# Antibody Fv variants against an Archaeoglobaceae DsrE family protein

The target was a DsrE family protein from Archaeoglobaceae. The site consisted of helices carrying both hydrophobic and charged side chains, bordered by acidic loops.

Target sequence: MISIIIHSGEWDRIYHAFSIASTYSALDKKVKVFLTYWAIETIVRGKFDCGSEEKNEKIRKGMEEGKIKTLDEMIKLGKEFGNLEIIICSGSMEVLGIKEEELPDWVDRVGGLAEQLMEAEKVIFV

Starting antibody Fv: VH: QVQLVQSGAEVKKPGASVKVSCKASGYTSTDYLVHWVRQAPGQGLEWMGRIYVLLNVTKYAPRLQDRVTMTRDTSTSTVYMELSSLRSEDTAVYYCARLDLSLLPPGLYWGQGTTVTVSS VL: DVVMTQSPLSLPVTLGQPASISCKSSQSRPYGRNAFYINWFQQRPGQSPRRLIYEGSKRDSGVPDRFSGSGSGTDFTLKISRVEAEDVGVYYCMQTMNPPRTFGQGTRLEIK

The predicted pose of the binder on its target:
Amino acid sequence: MISIIIHSGEWDRIYHAFSIASTYSALDKKVKVFLTYWAIETIVRGKFDCGSEEKNEKIRKGMEEGKIKTLDEMIKLGKEFGNLEIIICSGSMEVLGIKEEELPDWVDRVGGLAEQLMEAEKVIFV
Amino acid sequence: QVQLVQSGAEVKKPGASVKVSCKASGYTSTDYLVHWVRQAPGQGLEWMGRIYVLLNVTKYAPRLQDRVTMTRDTSTSTVYMELSSLRSEDTAVYYCARLDLSLLPPGLYWGQGTTVTVSS
Amino acid sequence: DVVMTQSPLSLPVTLGQPASISCKSSQSRPYGRNAFYINWFQQRPGQSPRRLIYEGSKRDSGVPDRFSGSGSGTDFTLKISRVEAEDVGVYYCMQTMNPPRTFGQGTRLEIK
Repeated sequence: MISIIIHSGEWDRIYHAFSIASTYSALDKKVKVFLTYWAIETIVRGKFDCGSEEKNEKIRKGMEEGKIKTLDEMIKLGKEFGNLEIIICSGSMEVLGIKEEELPDWVDRVGGLAEQLMEAEKVIFV
Repeated sequence: QVQLVQSGAEVKKPGASVKVSCKASGYTSTDYLVHWVRQAPGQGLEWMGRIYVLLNVTKYAPRLQDRVTMTRDTSTSTVYMELSSLRSEDTAVYYCARLDLSLLPPGLYWGQGTTVTVSS
Repeated sequence: DVVMTQSPLSLPVTLGQPASISCKSSQSRPYGRNAFYINWFQQRPGQSPRRLIYEGSKRDSGVPDRFSGSGSGTDFTLKISRVEAEDVGVYYCMQTMNPPRTFGQGTRLEIK
């Protein structure tokens, strides 16, 4: 199993982390994405911030022109390949005051870091 | 207008193998999945596995993993499903189903089905 | 493997009346919308299957709006608001939450 831990709140880093996850899923590799802190906040609150207006504009234009998938489209593609599981850090949700009702449909469970690392053969931190 | 055409009906003896083809016409993209689903007479549907054609990566149902092989020929837009060590319970209609990942939402297209009869 | 249990297995319906088909999974995920992993298929007599509903509630291309899907937890439902003669066939639910993908045993819809 490959663990991808996403901590960054920058939209473009989150997107590329899911691109890696979806690619592992397409390669028939079991992959678990573990969302923490600012990644959860960005996703749940719909924040589009790549860290600068120059980056924001380039990415937004790429999506408008169909050159870049939306985050939702990327994740659904990874799910279609059948090897992607997405876990939300329970401690991060508590700190941020995020309720389970606010989570996207593609979130599979709420869990902790210890379980994630116990099963992982490789860990990627973003 | 993707059309999926499967190979014709087959009659096999127990212990033999069968190879069913599924050809897409008029389309050159390789960014698609082909699922294989079978249906025994009077029974429901059973998922057998799938091949991701772009990357040539397969995933099989565990019950069939030792007997099923899925391959591609991108030059002819054809995928194949081979089932070995046939038994009478493998008598079924075999369907290919193409999920076209270049469409949003992904389009799902079915072949006409191939009847495989296993009898002594 | 996840077992998908459909009810009823046989569903005679009067034309123009609603129909409801239930599908129950032997497993669920603790969080998120489990219906996301549920697809519904229709197989008319003598034909290949056709996807009606994906992601629990989204109609596939060309599917009439009289078909709807819903559900949560382990319980999922396909509804037909007004049954038409062309709706005769067998309906299957399928799960994609845990490999391998598995279908329900099917519900045969017939006109009374």

All structures and binding effects described here were computed, and none was measured. Residues are numbered sequentially along each chain, without an antibody numbering scheme. Each mutant was made from, and compared with, the best design up to that point, called the parent.

## The light-chain loops and CDR-H3

For the mutant carrying light-chain Y31→N, predicted association with the target was about on par with the parent. In CDR-L1, the tyrosine had rested against target E100 and R109. The asparagine stayed against R109 and hydrogen-bonded to the backbone of target V107 and D108, so polar contacts may have made up for the missing ring. The change was not kept.

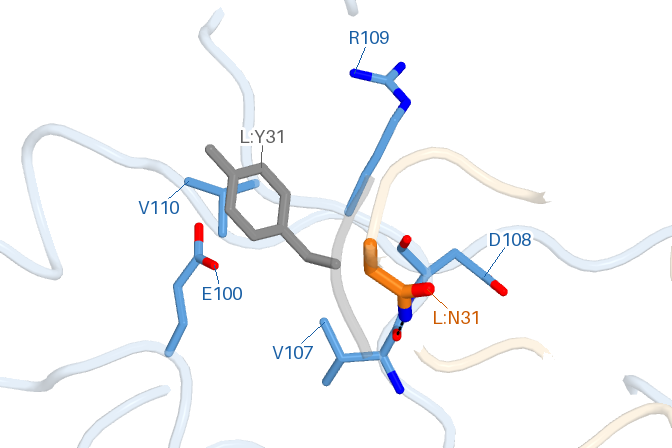
Light-chain Y31→N, with the old side chain in gray, the new one in orange, and target E100, V107, D108 and R109 in blue. Each close-up shows one of several predicted models, with close polar atoms joined by dashes; some don't hold up in repeat predictions, and the text doesn't count them.

Where light-chain E55→V was made, predicted affinity slipped. This CDR-L2 glutamate had lain against target K76 and formed a salt bridge with it. Valine cannot pair with a lysine's charge, which plausibly accounted for the loss, although the mutant could not be placed reliably on the target. The glutamate stayed.

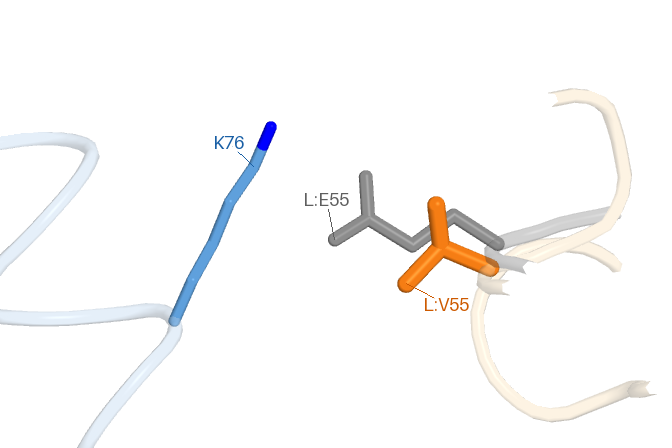
Light-chain E55→V beside target K76, overlaid on the parent's pose.

In the heavy-chain P106→F mutant, the modelled hold on the target was stronger. The CDR-H3 proline had made no lasting contact, whereas phenylalanine settled against target K76, L77 and E80. A broad nonpolar ring probably suited the leucine and the hydrocarbon stems of its charged neighbors. Although heavy-chain K59 lost its packing against target D28, this mutant became the parent.

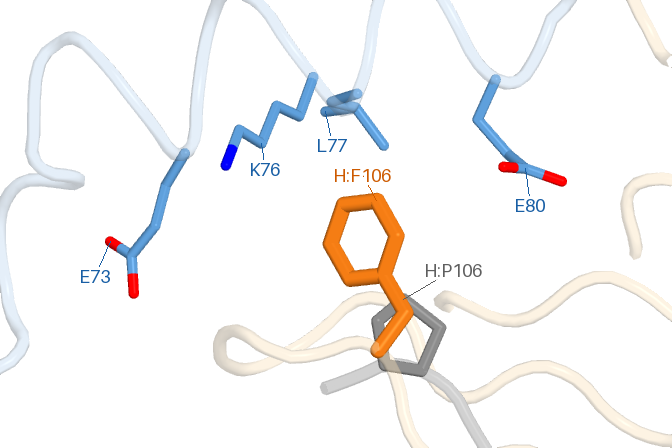
Heavy-chain P106→F with target E73, K76, L77 and E80.

The change light-chain F36→N received a computed verdict of roughly neutral for binding. The CDR-L1 phenylalanine had covered target K76, K79, D105 and W106, while asparagine instead hydrogen-bonded to the D105 backbone. Hydrogen bonds also appeared between the heavy-chain L101 backbone and target K69, and between light-chain R33 and the target L103 backbone. These may have offset the lost packing, and the parent was retained.

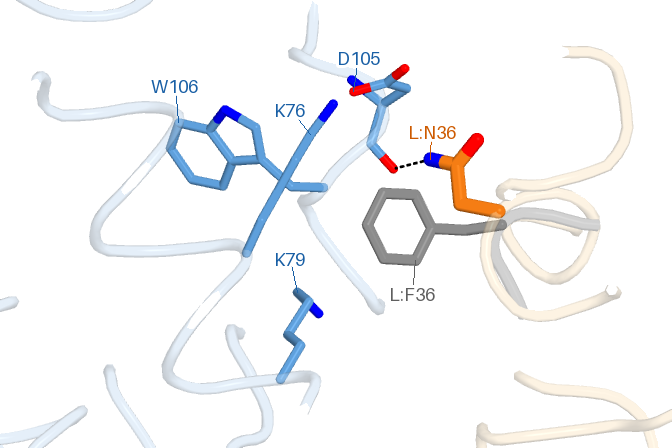
Light-chain F36→N with target K76, K79, D105 and W106.

## The heavy-chain loops and CDR-L1

Heavy-chain S29→Y was predicted to leave the binder about as potent at binding as the parent. Neither side chain at this CDR-H1 position engaged the target steadily, so the added ring apparently had nothing to work against. Light-chain R33 again gained a hydrogen bond to the target L103 backbone. The change was not adopted.

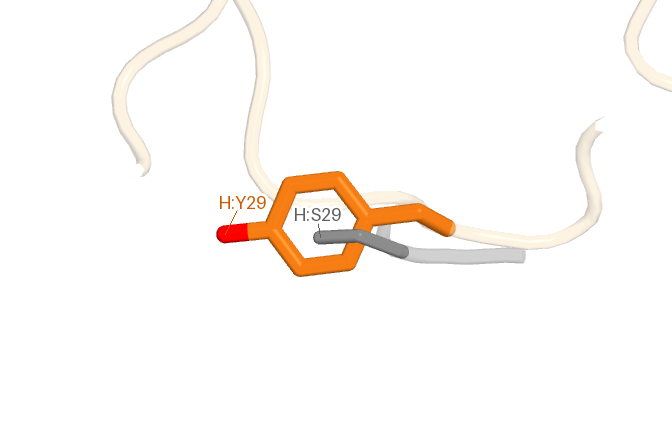
Heavy-chain S29→Y, with no target residue near enough to draw.

With heavy-chain L55→S and light-chain F36→H, recognition of the target was expected to deteriorate sharply. The CDR-H2 leucine had only grazed target A26 and L27, while the phenylalanine had covered the patch around target K79 and W106. Both replacements removed hydrophobic surface, but there was no dependable model of the complex, and the loss could not be assigned to either. Both were dropped.

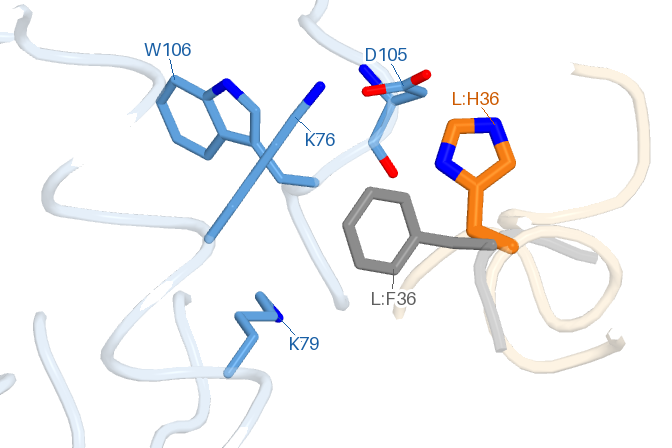
Light-chain F36→H overlaid on the parent's pose, with target K76, K79, D105 and W106.

For the mutant carrying heavy-chain S102→V and light-chain F36→T, predicted association was strongly disfavored relative to the parent. The CDR-H3 serine had made no steady contact, and the mutant's binding position was uncertain. Threonine is too small to cover the phenylalanine's patch, yet asparagine had been tolerated there, so loss of the ring alone was an insufficient explanation. Either β-branched replacement might have distorted its loop. Neither was kept.

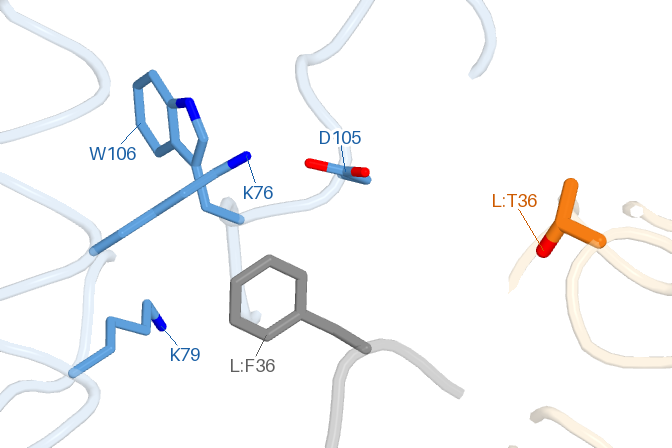
Light-chain F36→T overlaid on the parent's pose, with target K76, K79, D105 and W106.

Where heavy-chain H35→K and V57→H were made together, predicted affinity fell steeply. In the parent, H35 of CDR-H1 had brushed target E80, and V57 of CDR-H2 had brushed target A26 and D28. No trustworthy pose emerged for the mutant. Lysine may have fitted poorly at a position that is usually partly buried, but the two effects were not separated. The pair was rejected.

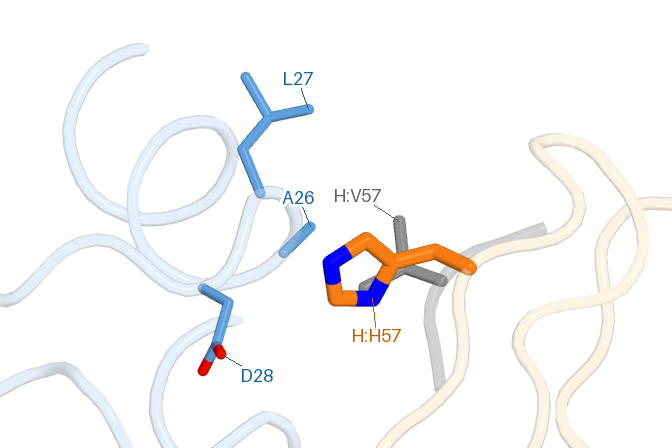
Heavy-chain V57→H overlaid on the parent's pose, with target A26, L27 and D28.

In the mutant with heavy-chain V34→M and light-chain P30→L, the modelled hold on the target was stronger. Neither position, in CDR-H1 and CDR-L1 respectively, made steady contact before or after. Light-chain R33 gained its hydrogen bond to the target L103 backbone, but it had done so in neutral mutants too, so the contacts did not explain the gain. Both changes passed into the parent.

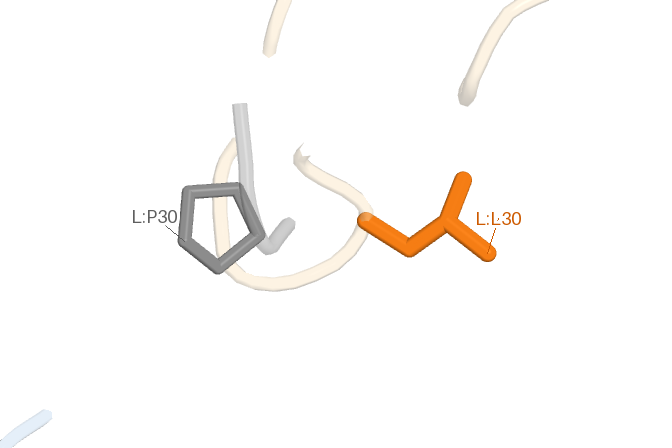
Light-chain P30→L, with no target residue near enough to draw.

## CDR-H2, CDR-H3 and CDR-L1

For heavy-chain K59→Y with light-chain Y37→H, the computed verdict was strongly destabilizing for binding. The CDR-H2 lysine had formed a salt bridge with target D28 and a hydrogen bond with target N83, while its replacement scarcely reached D28. In CDR-L1, histidine kept the packing against target K79 and the hydrogen bond to target D108, but lost the hydrogen bond to K79. Light-chain F36 also came away from target K76. Losing polar links on both chains was the likely cause, and neither change was kept.

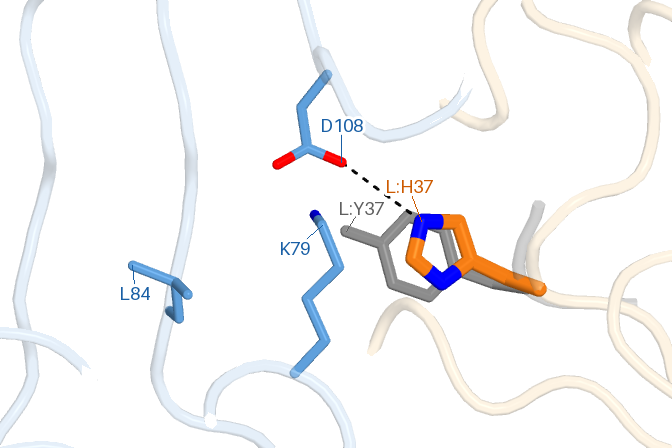
Light-chain Y37→H with target K79, L84 and D108.

Heavy-chain V57→Y was predicted to render the binder less potent at binding than the parent. Valine had rested against target L27, and tyrosine reached both L27 and D28. Elsewhere, light-chain E55 came close to the similarly negative target D105. That repulsion may have contributed, though the contacts gave no firm explanation. The parent kept its valine at this step.

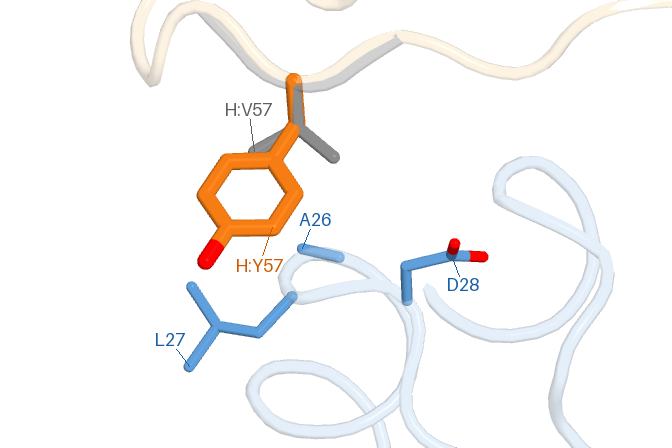
Heavy-chain V57→Y with target A26, L27 and D28.

With heavy-chain Y52→Q and F106→H, recognition was expected to deteriorate. In CDR-H2, glutamine kept the tyrosine's contact with target F81 but lost A26. In CDR-H3, histidine stayed against target L77 and E80 but lost K76. Heavy-chain K59 also gave up its hydrogen bond to target N83, and light-chain Y31 left target R109. The smaller, more polar pair probably covered the helical surface less well, and it was discarded.

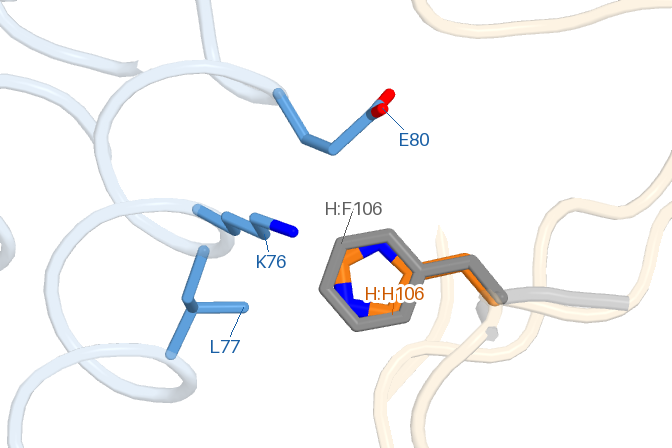
Heavy-chain F106→H with target K76, L77 and E80.

For the mutant carrying heavy-chain L103→K, predicted association was favored over the parent. The CDR-H3 leucine had had no steady partner, while lysine just reached target E73. No salt bridge was seen, but a positive charge near this glutamate may have supplied a longer-range attraction. The mutant became the parent.

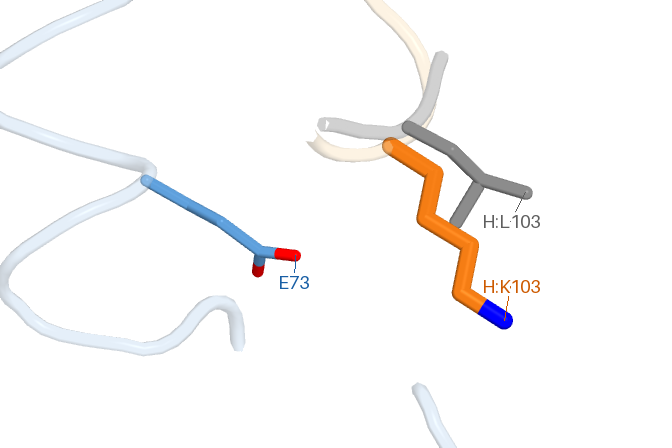
Heavy-chain L103→K with target E73.

Where heavy-chain V57→Y and light-chain Y31→F were made together, predicted affinity climbed. The valine had only skimmed target A26, L27 and D28 in this parent, and tyrosine now lay against A26 and L27. Light-chain Y31 had contacted target R109, whereas phenylalanine had no steady contact.

Other contacts shifted too. Target K69 gained a salt bridge with heavy-chain D31 and a hydrogen bond with the heavy-chain L101 backbone, and heavy-chain K59 packed against target D28 again. Heavy-chain Y52 left target A26, heavy-chain L101 left target F81, and light-chain R33 lost a hydrogen bond to the target E100 backbone. Since V57→Y alone had fared worse, its effect may have depended on light-chain Y31→F or on the recently added heavy-chain K103. Both changes were kept.

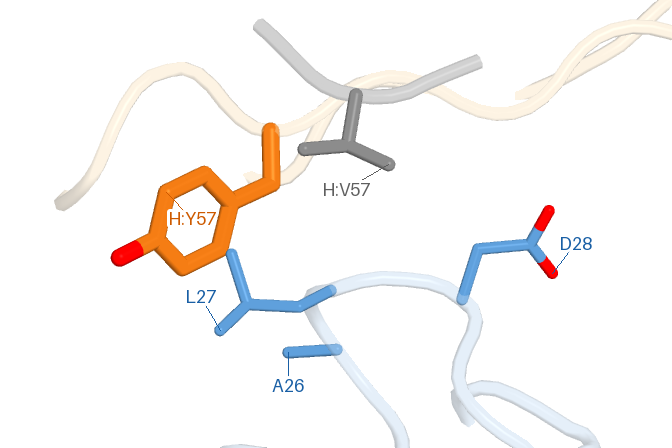
Heavy-chain V57→Y with target A26, L27 and D28.

In the mutant with heavy-chain R50→V and L99→I, the modelled hold on the target was weaker. The CDR-H2 arginine had lightly touched target A26 and F81, and the shorter valine made no steady contact. The CDR-H3 leucine had sat against target E80, which isoleucine only grazed. Looser packing at either position could have been responsible, and both changes were dropped.

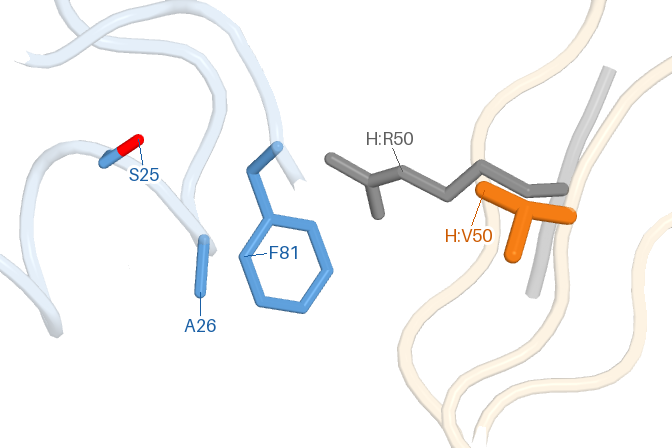
Heavy-chain R50→V with target S25, A26 and F81.

## The interface as a whole

The best design carried heavy-chain V34→M, V57→Y, L103→K and P106→F, with light-chain P30→L and Y31→F. Its predicted binding was far better than that of the starting Fv, and its interface was modelled with confidence.

Final sequence: VH: QVQLVQSGAEVKKPGASVKVSCKASGYTSTDYLMHWVRQAPGQGLEWMGRIYVLLNYTKYAPRLQDRVTMTRDTSTSTVYMELSSLRSEDTAVYYCARLDLSKLPFGLYWGQGTTVTVSS VL: DVVMTQSPLSLPVTLGQPASISCKSSQSRLFGRNAFYINWFQQRPGQSPRRLIYEGSKRDSGVPDRFSGSGSGTDFTLKISRVEAEDVGVYYCMQTMNPPRTFGQGTRLEIK

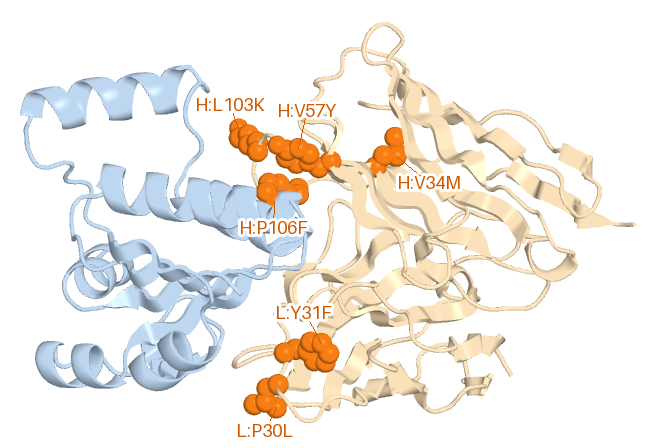
The final complex, with the target in pale blue, the binder in pale orange, and side chains that differ from the start as orange spheres.

The predictions favored a hydrophobic CDR-H3 against target K76, L77 and E80, with phenylalanine at heavy-chain 106 alongside leucines at 99, 101 and 104. Heavy-chain L33 and Y52 covered target F81. Tyrosine at heavy-chain 57 covered target A26 and L27, but was favored only in combination with other changes.

Around that center, the predictions favored complementary charges: light-chain E55 at target K76, and heavy-chain K103 near target E73. Heavy-chain K59 at target D28 and light-chain Y37, hydrogen-bonded to target K79 and D108, were supported as a pair. Light-chain R33 bonded to the target backbone between L103 and D108, while light-chain 36 accepted either phenylalanine or asparagine.

The predictions argued against removing those salt bridges, and against paired changes that thinned the packing over the target's helices. An added aromatic ring was no guarantee of better predicted binding, even where it made more contact.